Engineer: The target is a response regulatory domain-containing protein from unclassified Candidatus Omnitrophota.

Target sequence: MRKKILIIDDDPDVSDLLTARLETFGYEIVSAQNGADGCTKVREVNPELIFLDVTFPGESGVEILKKLKSEMPTGVQKIPVIMLTSSEHLEKDCAAAGAAGYITKPFDLYQLKEILSKHVPAH

Starting nanobody, numbered sequentially along the chain: EVQLVESGGGLVQPGGSLRLSCVGSGRTDDILSTGWYRQAPGQEPEFLARIRFSGRTEYADSVKGRFTISRDLAKSTVYLQMDYLKPEDTAVYYCNARVLGDSPEAWGQGTQVTVSS

Structure prediction before any mutation:
């Protein structure tokens, strides 16, 4: 059974590209397009890691992160969340809200592999 | 960075056809989608068609059924086949690419299409 990763990003093109890259490492990818869908899918799927975009229409990725880390079951709160950002200036807010890390766009395969090796052991 | 170059424009009679090409270079692996727009003098740019990373296509209602977007991934090229051309299709045609990251979208220099008898 392949380990599962959840992507929460409102841009389906970003989700499709990130999915294609992550699948080369043997993961099963599930996508959500907003915070509500993300919270539902995290419970249904129980992923090993979550990629969460910072920017959404009408909501904030940092606020979604806070919900994942404080309002969800304890098992969900333990899932590492890596923030996808276009800018470094939100790094402190992400860390304060409980992000396990962040990665800036554009991101390459080496950056993705490093993040995965740190938070999703291959064994 | 991604650079885009359009070609294939020209003069064509009403009812005729043209195929435009958009050749990409640079970090083409980071392209999220490629689209075609046109602009006539004094008018705002008009979206025509887009092909996404997944291969899914979309079209503006004004050109649906007459224009077809396609791609050749090996050549890093996106095409716009334009059929049943009308005088109102006269414009400068631009290709555009959304690229992963915080950079503005990439734009080509444009190619002139003129539909006239």
């Amino acid at each position: 059974m392949r380990k599962k990763i959840l992507i929460i990003d409102d841009d389906p093109d970003v989700s499709d590209l990130l999915t294609a890259r992550l699948e080369t490492f043997g993961y099963e990818i599930v996508s959500a397009q907003n915070g509500a869908d993300g919270c539902t899918k995290v419970r249904e799927v129980n992923p090993e890691l979550i990629f969460l975009d910072v920017t959404f229409p009408g909501e904030s990725g940092v606020e979604i992160l806070k919900k994942l880390k404080s309002e969800m079951p304890t098992g969900v709160q333990k899932i590492p969340v890596i923030m996808l950002t276009s800018s470094e200036h939100l790094e402190k807010d992400c860390a304060a809200a409980g992000a396990a890390g962040y990665i800036t766009k554009p991101f390459d395969l080496y950056q993705l592999k490093e993040i995965l090796s740190k938070h999703v052991p291959a064994h | 960075e991604v650079q885009l170059v359009e070609s294939g424009g020209g003069l064509v009679q009403p009812g005729g056809s043209l195929r435009l090409s958009c050749v990409g270079s640079g970090r083409t692996d980071d392209i999220l989608s490629t689209g075609w727009y046109r602009q006539a003098p004094g008018q705002e740019p008009e979206f025509l068609a887009r092909i996404r990373f997944s291969g899914r296509t979309e079209y503006a209602d004004s050109v649906k059924g007459r224009f077809t977007i396609s791609r050749d991934l090996a050549k890093s090229t996106v095409y716009l086949q334009m059929d049943y051309l009308k005088p109102e299709d006269t414009a400068v045609y631009y290709c555009n690419a959304r690229v992963l990251g915080d950079s503005p979208e990439a734009w080509g220099q444009g190619t002139q299409v003129t539909v006239s008898s």

Analyst: All the structures and binding outcomes here come from computation, and none from measurement.

Engineer: In the nanobody's CDR2, F53 rests against the target's helical residues D16, L17 and A20. What does F53W do?

Analyst: The mutant ranks far lower than the starting design, and no reliable binding pose emerges. Tryptophan is still aromatic, but its fused rings may be too bulky for this spot on the helix.

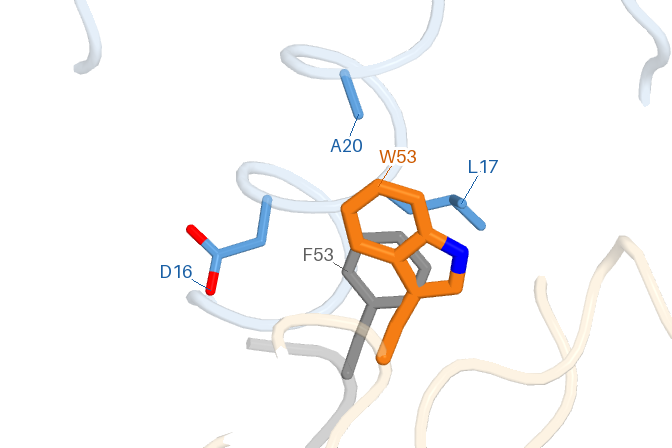
F53W beside target D16, L17 and A20, with the old side chain in gray, the new one in orange and target residues in blue. These views use one predicted model apiece and draw its polar contacts as dashes; the text counts only contacts that most of the models share.

Engineer: What about L32Y together with R98S? L32, in CDR1, lies against target D13, V14 and L17, while R98, in CDR3, forms salt bridges with target D11 and D13.

Analyst: That pair is predicted to bind far more weakly, with no dependable placement on the target. Tyrosine may crowd the leucine's site, and serine has neither the reach nor the charge to replace arginine. Either change could be responsible, or both.

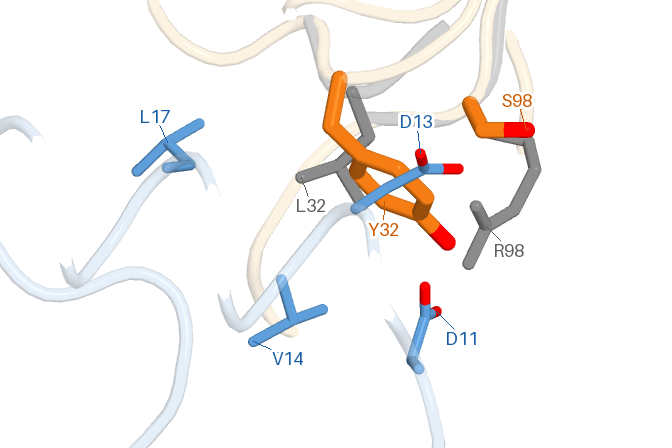
L32Y and R98S overlaid on the earlier pose, with target D11, D13, V14 and L17.

Engineer: Suppose only L32 changes, so that L32N puts asparagine next to target D13, V14 and L17.

Analyst: It ranks far below the starting design and has no convincing pose. Asparagine is close to leucine in size, but its polar amide is probably a poor partner for the hydrocarbon side chains of V14 and L17.

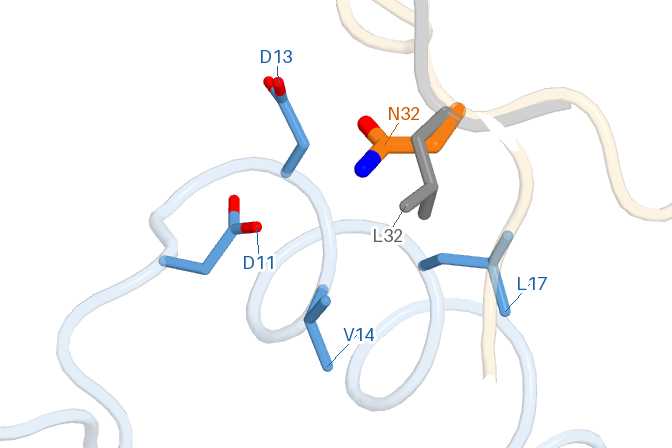
L32N overlaid on the earlier pose, with target D11, D13, V14 and L17.

Engineer: The same leucine touches the target's acidic D13 as well as V14 and L17. How does L32R fare?

Analyst: Predicted binding is much worse, and the pose is uncertain. An arginine could in principle pair with D13, but it would also bring a long, charged side chain onto a nonpolar patch. That cost likely outweighs any attraction.

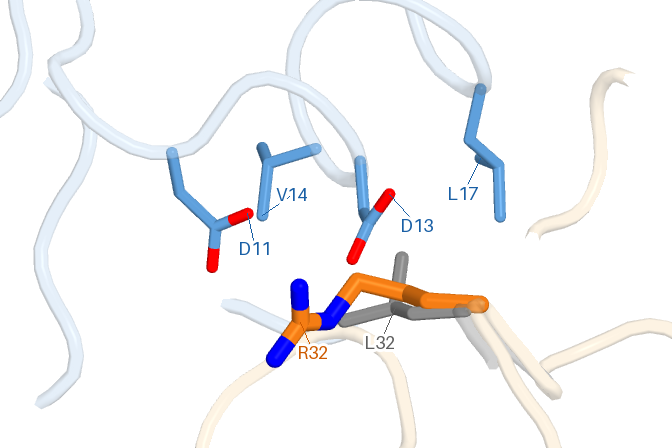
L32R overlaid on the earlier pose, with target D11, D13, V14 and L17.

Engineer: Over in CDR3, D102 sits against target S86. What happens with D102Q?

Analyst: This mutant is predicted to bind more tightly and becomes the running best. Q102 makes no lasting contact with the target, so the contacts don't explain the gain. Removing a negative charge near a target surface with several acidic residues might help.

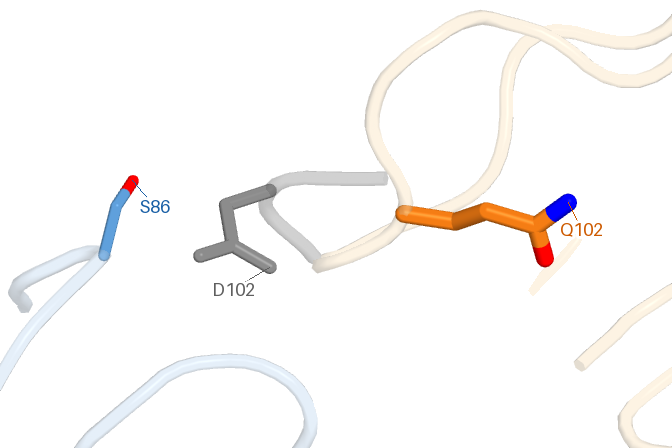
D102Q shown with target S86.

Engineer: Keeping Q102, what if F53L replaces the ring that lies on target D16, L17 and A20?

Analyst: It ranks far lower than the running best, without a trustworthy pose. Leucine is hydrophobic too, so that property alone seems insufficient. A branched side chain probably cannot cover the helix the way a flat ring does.

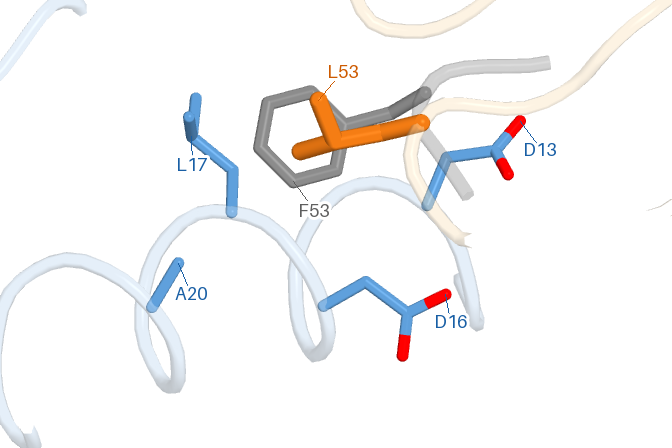
F53L shown with target D13, D16, L17 and A20.

Engineer: And F53A, with just a methyl group in place of the ring against target D16, L17 and A20?

Analyst: The mutant is predicted to bind much more weakly, and no clear binding mode appears. Alanine is unlikely to clash with anything, which suggests that the ring's packing is itself needed to seat the nanobody.

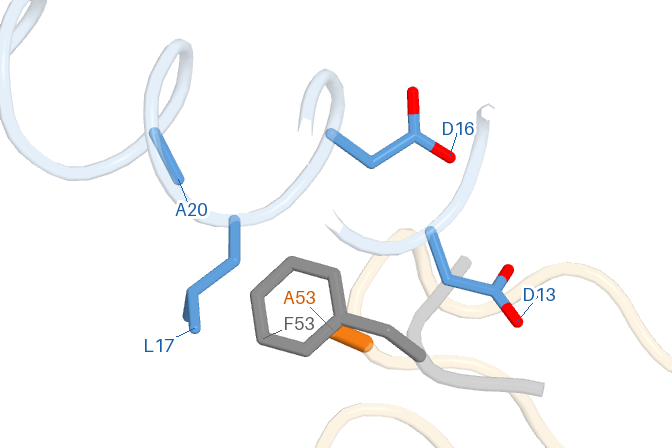
F53A shown with target D13, D16, L17 and A20.

Engineer: L100, in CDR3, nestles between the target's helical V14 and its loop residues K105, P106 and F107. What comes of L100R?

Analyst: Its ranking is far lower, with no credible pose. The site is largely nonpolar, and its charged member, K105, is positive. Arginine would plausibly suffer both from partial burial and from repulsion by that lysine.

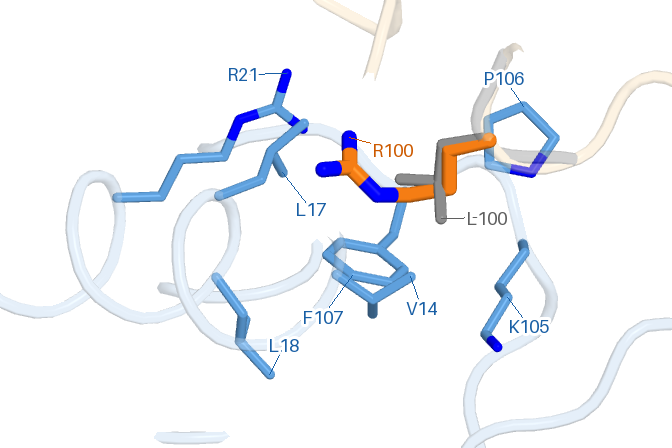
L100R overlaid on the earlier pose, with target V14, L17, L18, R21, K105, P106 and F107.

Engineer: F53Y adds a hydroxyl to the ring that meets target D16, L17 and A20. How does that compare?

Analyst: It is predicted to bind better, so Y53 joins Q102 in the running best. The tyrosine lies against D13, D16 and L17, no longer A20, and makes a backbone hydrogen bond with D13. The nanobody's L100 also picks up contact with target L17. Tyrosine probably works because it keeps the single flat ring, which tryptophan, leucine and alanine do not, while allowing a more polar fit near D13.

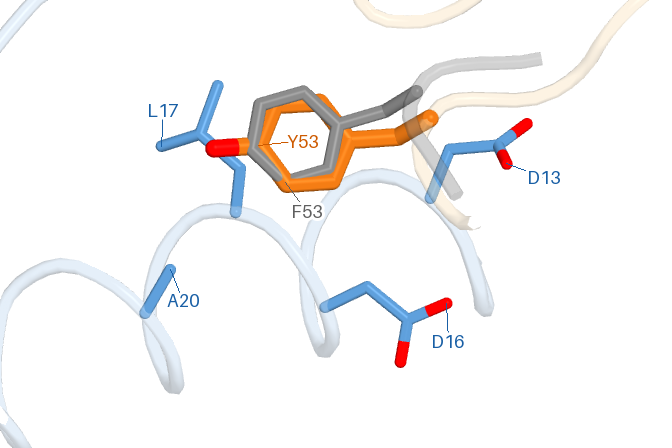
F53Y shown with target D13, D16, L17 and A20.

Engineer: On that design, L32 still touches target D13, V14 and L17. What does its isomer do, in L32I?

Analyst: The mutant ranks far beneath the running best, and its placement on the target is unreliable. Isoleucine matches leucine in size and hydrophobicity, but branches closer to the backbone. I infer that this site selects for shape as well as nonpolar character.

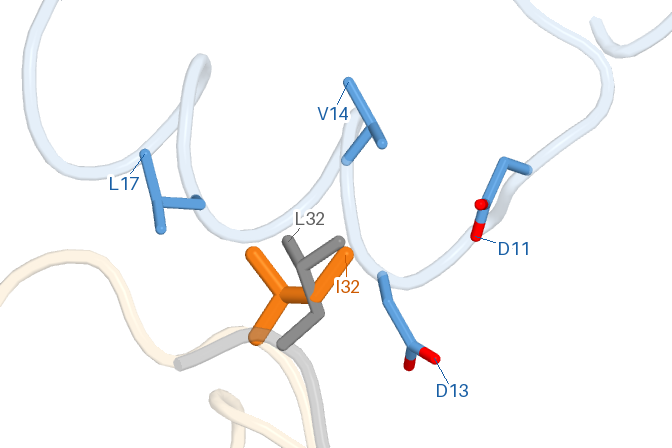
L32I shown with target D11, D13, V14 and L17.

Engineer: Take S54R with L100F. S54, in CDR2, only grazes target D16, and L100 now contacts target L17, K105, P106 and F107.

Analyst: Predicted binding is about the same, so neither change is kept. R54 leans on D16 and forms a salt bridge with it, while F100 retains the leucine's partners and adds V14. Extra contacts need not bring a net gain, perhaps because an exposed salt bridge competes with water. Each change could be neutral, or one could offset the other.

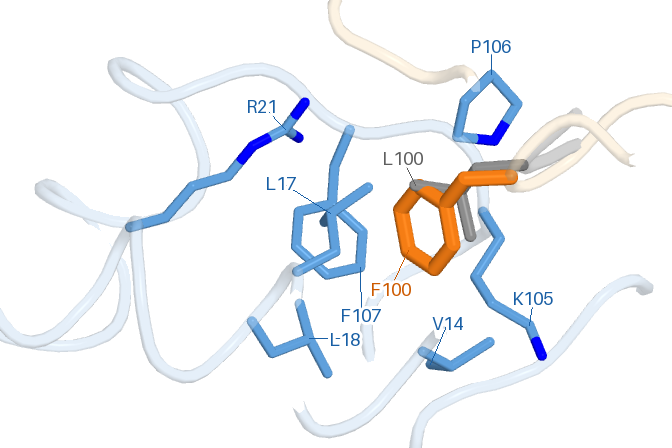
L100F shown with target V14, L17, L18, R21, K105, P106 and F107.

Engineer: R52, in CDR2, lies along target D13 and forms a salt bridge with it. What is the effect of R52N?

Analyst: The mutant is predicted to bind far worse. N52 hydrogen-bonds to D13 and D16, and target D16 also gains a hydrogen bond from the nanobody's S54 and a salt bridge from its R56. However, position 52 loses its packing and salt bridge with D13, and Y53 no longer rests on D16. The new polar contacts apparently cannot make up for those losses.

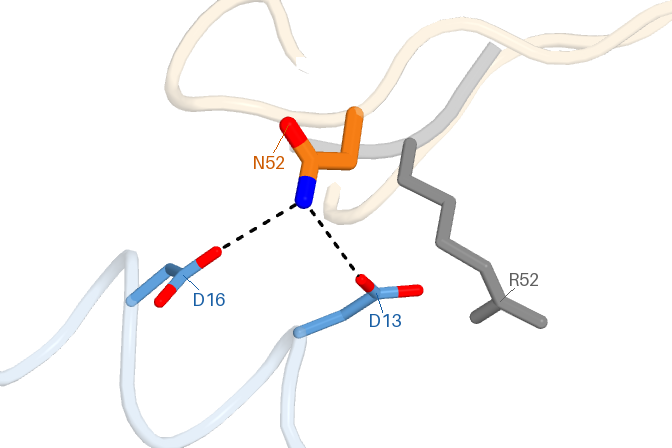
R52N shown with target D13 and D16.

Engineer: G101, in CDR3, just brushes target K105 and P106. How about giving it a side chain with G101M?

Analyst: That ranks much lower and yields no dependable pose. Glycine takes up little room and permits backbone angles that other residues resist. Methionine may crowd the target's loop or bend CDR3 out of shape.

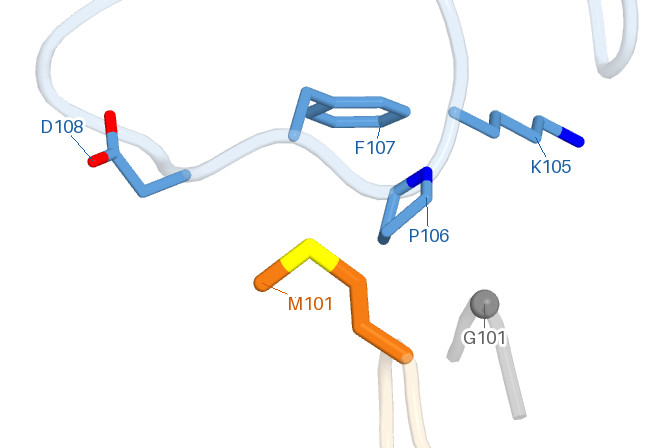
G101M shown with target K105, P106, F107 and D108.

Engineer: Consider L100F with G101L. The existing L100 contacts target L17, K105, P106 and F107, and G101 has only a glancing contact with K105 and P106.

Analyst: Together they are predicted to bind far more weakly. L101 now occupies the surface of K105, P106 and F107, while F100 touches V14, L17, L18 and F107, having left K105 and P106. It looks as though the new leucine displaces its neighbor. Since G101M also ranks far lower and L100F is tolerated alongside S54R, I suspect the loss of glycine, though this pair doesn't isolate it.

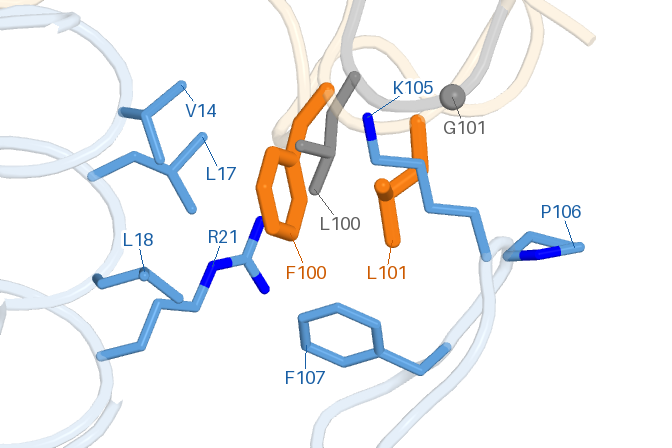
L100F and G101L shown with target V14, L17, L18, R21, K105, P106 and F107.

Engineer: What about S33T with R52H? S33, in CDR1, hardly reaches target D13, while R52 has its packing and salt bridge there.

Analyst: This mutant ranks higher, and both changes enter the running best. T33 now packs against D13, and H52 both rests on it and hydrogen-bonds to it. The salt bridge from position 52 is therefore dispensable in this combination. Histidine keeps the packing that asparagine loses, and threonine's extra methyl may tighten the fit, but neither change can be credited separately.

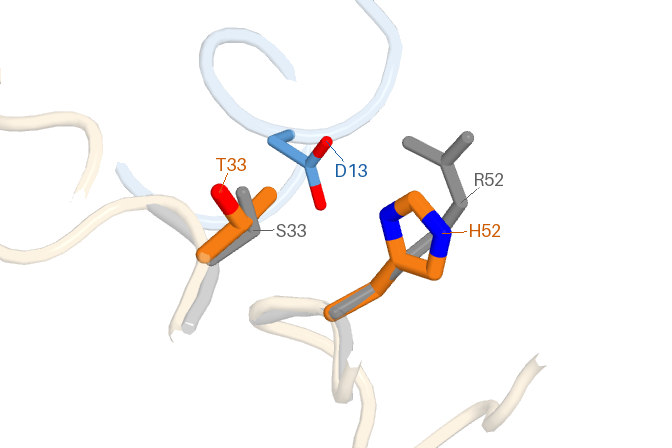
S33T and R52H shown with target D13.

Engineer: With those in place, what does L32Q do to the leucine's site on target D13, V14 and L17?

Analyst: Binding is predicted to be far worse, with no well-defined pose. Glutamine is longer than asparagine but ends in the same polar amide. Like the other replacements here, it probably fails to reproduce leucine's close, nonpolar fit.

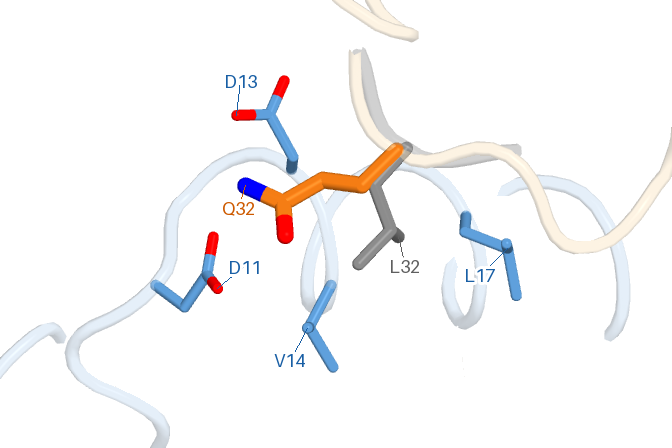
L32Q overlaid on the earlier pose, with target D11, D13, V14 and L17.

Engineer: Which design comes out best overall?

Analyst: The one carrying S33T, R52H, F53Y and D102Q. It ranks far higher than the starting nanobody, and its interface is predicted with confidence.

Its sequence is: EVQLVESGGGLVQPGGSLRLSCVGSGRTDDILTTGWYRQAPGQEPEFLARIHYSGRTEYADSVKGRFTISRDLAKSTVYLQMDYLKPEDTAVYYCNARVLGQSPEAWGQGTQVTVSS

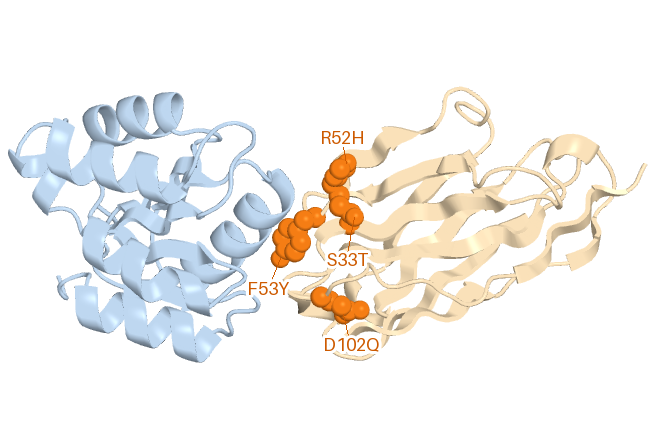
The whole final complex, with the target in pale blue, the nanobody in pale orange and the side chains that differ from the start as orange spheres.

Engineer: So what does this target want from a binder?

Analyst: The predictions favor a closely shaped nonpolar center with polar contacts around it. The nanobody's L32 covers target V14 and L17, and no tested replacement is tolerated. Position 53 needs a single aromatic ring against the helix, with tyrosine preferred to phenylalanine. Position 100 suits a hydrophobic side chain between target L17 and the loop from K105 to F107. Leucine serves there, and phenylalanine appears acceptable when its neighbor stays glycine.

Target D13 is the polar hub. The favored design surrounds it with packing from L32 and T33, packing and hydrogen bonds from H52 and Y53, and a salt bridge from R98, which also pairs with target D11. Toward the edge, the nanobody's D29 and D30 hold target R21 through a backbone hydrogen bond and a salt bridge, and its R27 rests on target P106, though those positions are untested. At 102, glutamine is favored over aspartate despite making no steady contact.

The predictions argue against polar, charged or differently branched side chains at 32, and against a larger ring or a nonaromatic residue at 53. They also disfavor arginine at 100, bulk at 101, and giving up packing around D13 in exchange for polar contacts with D16.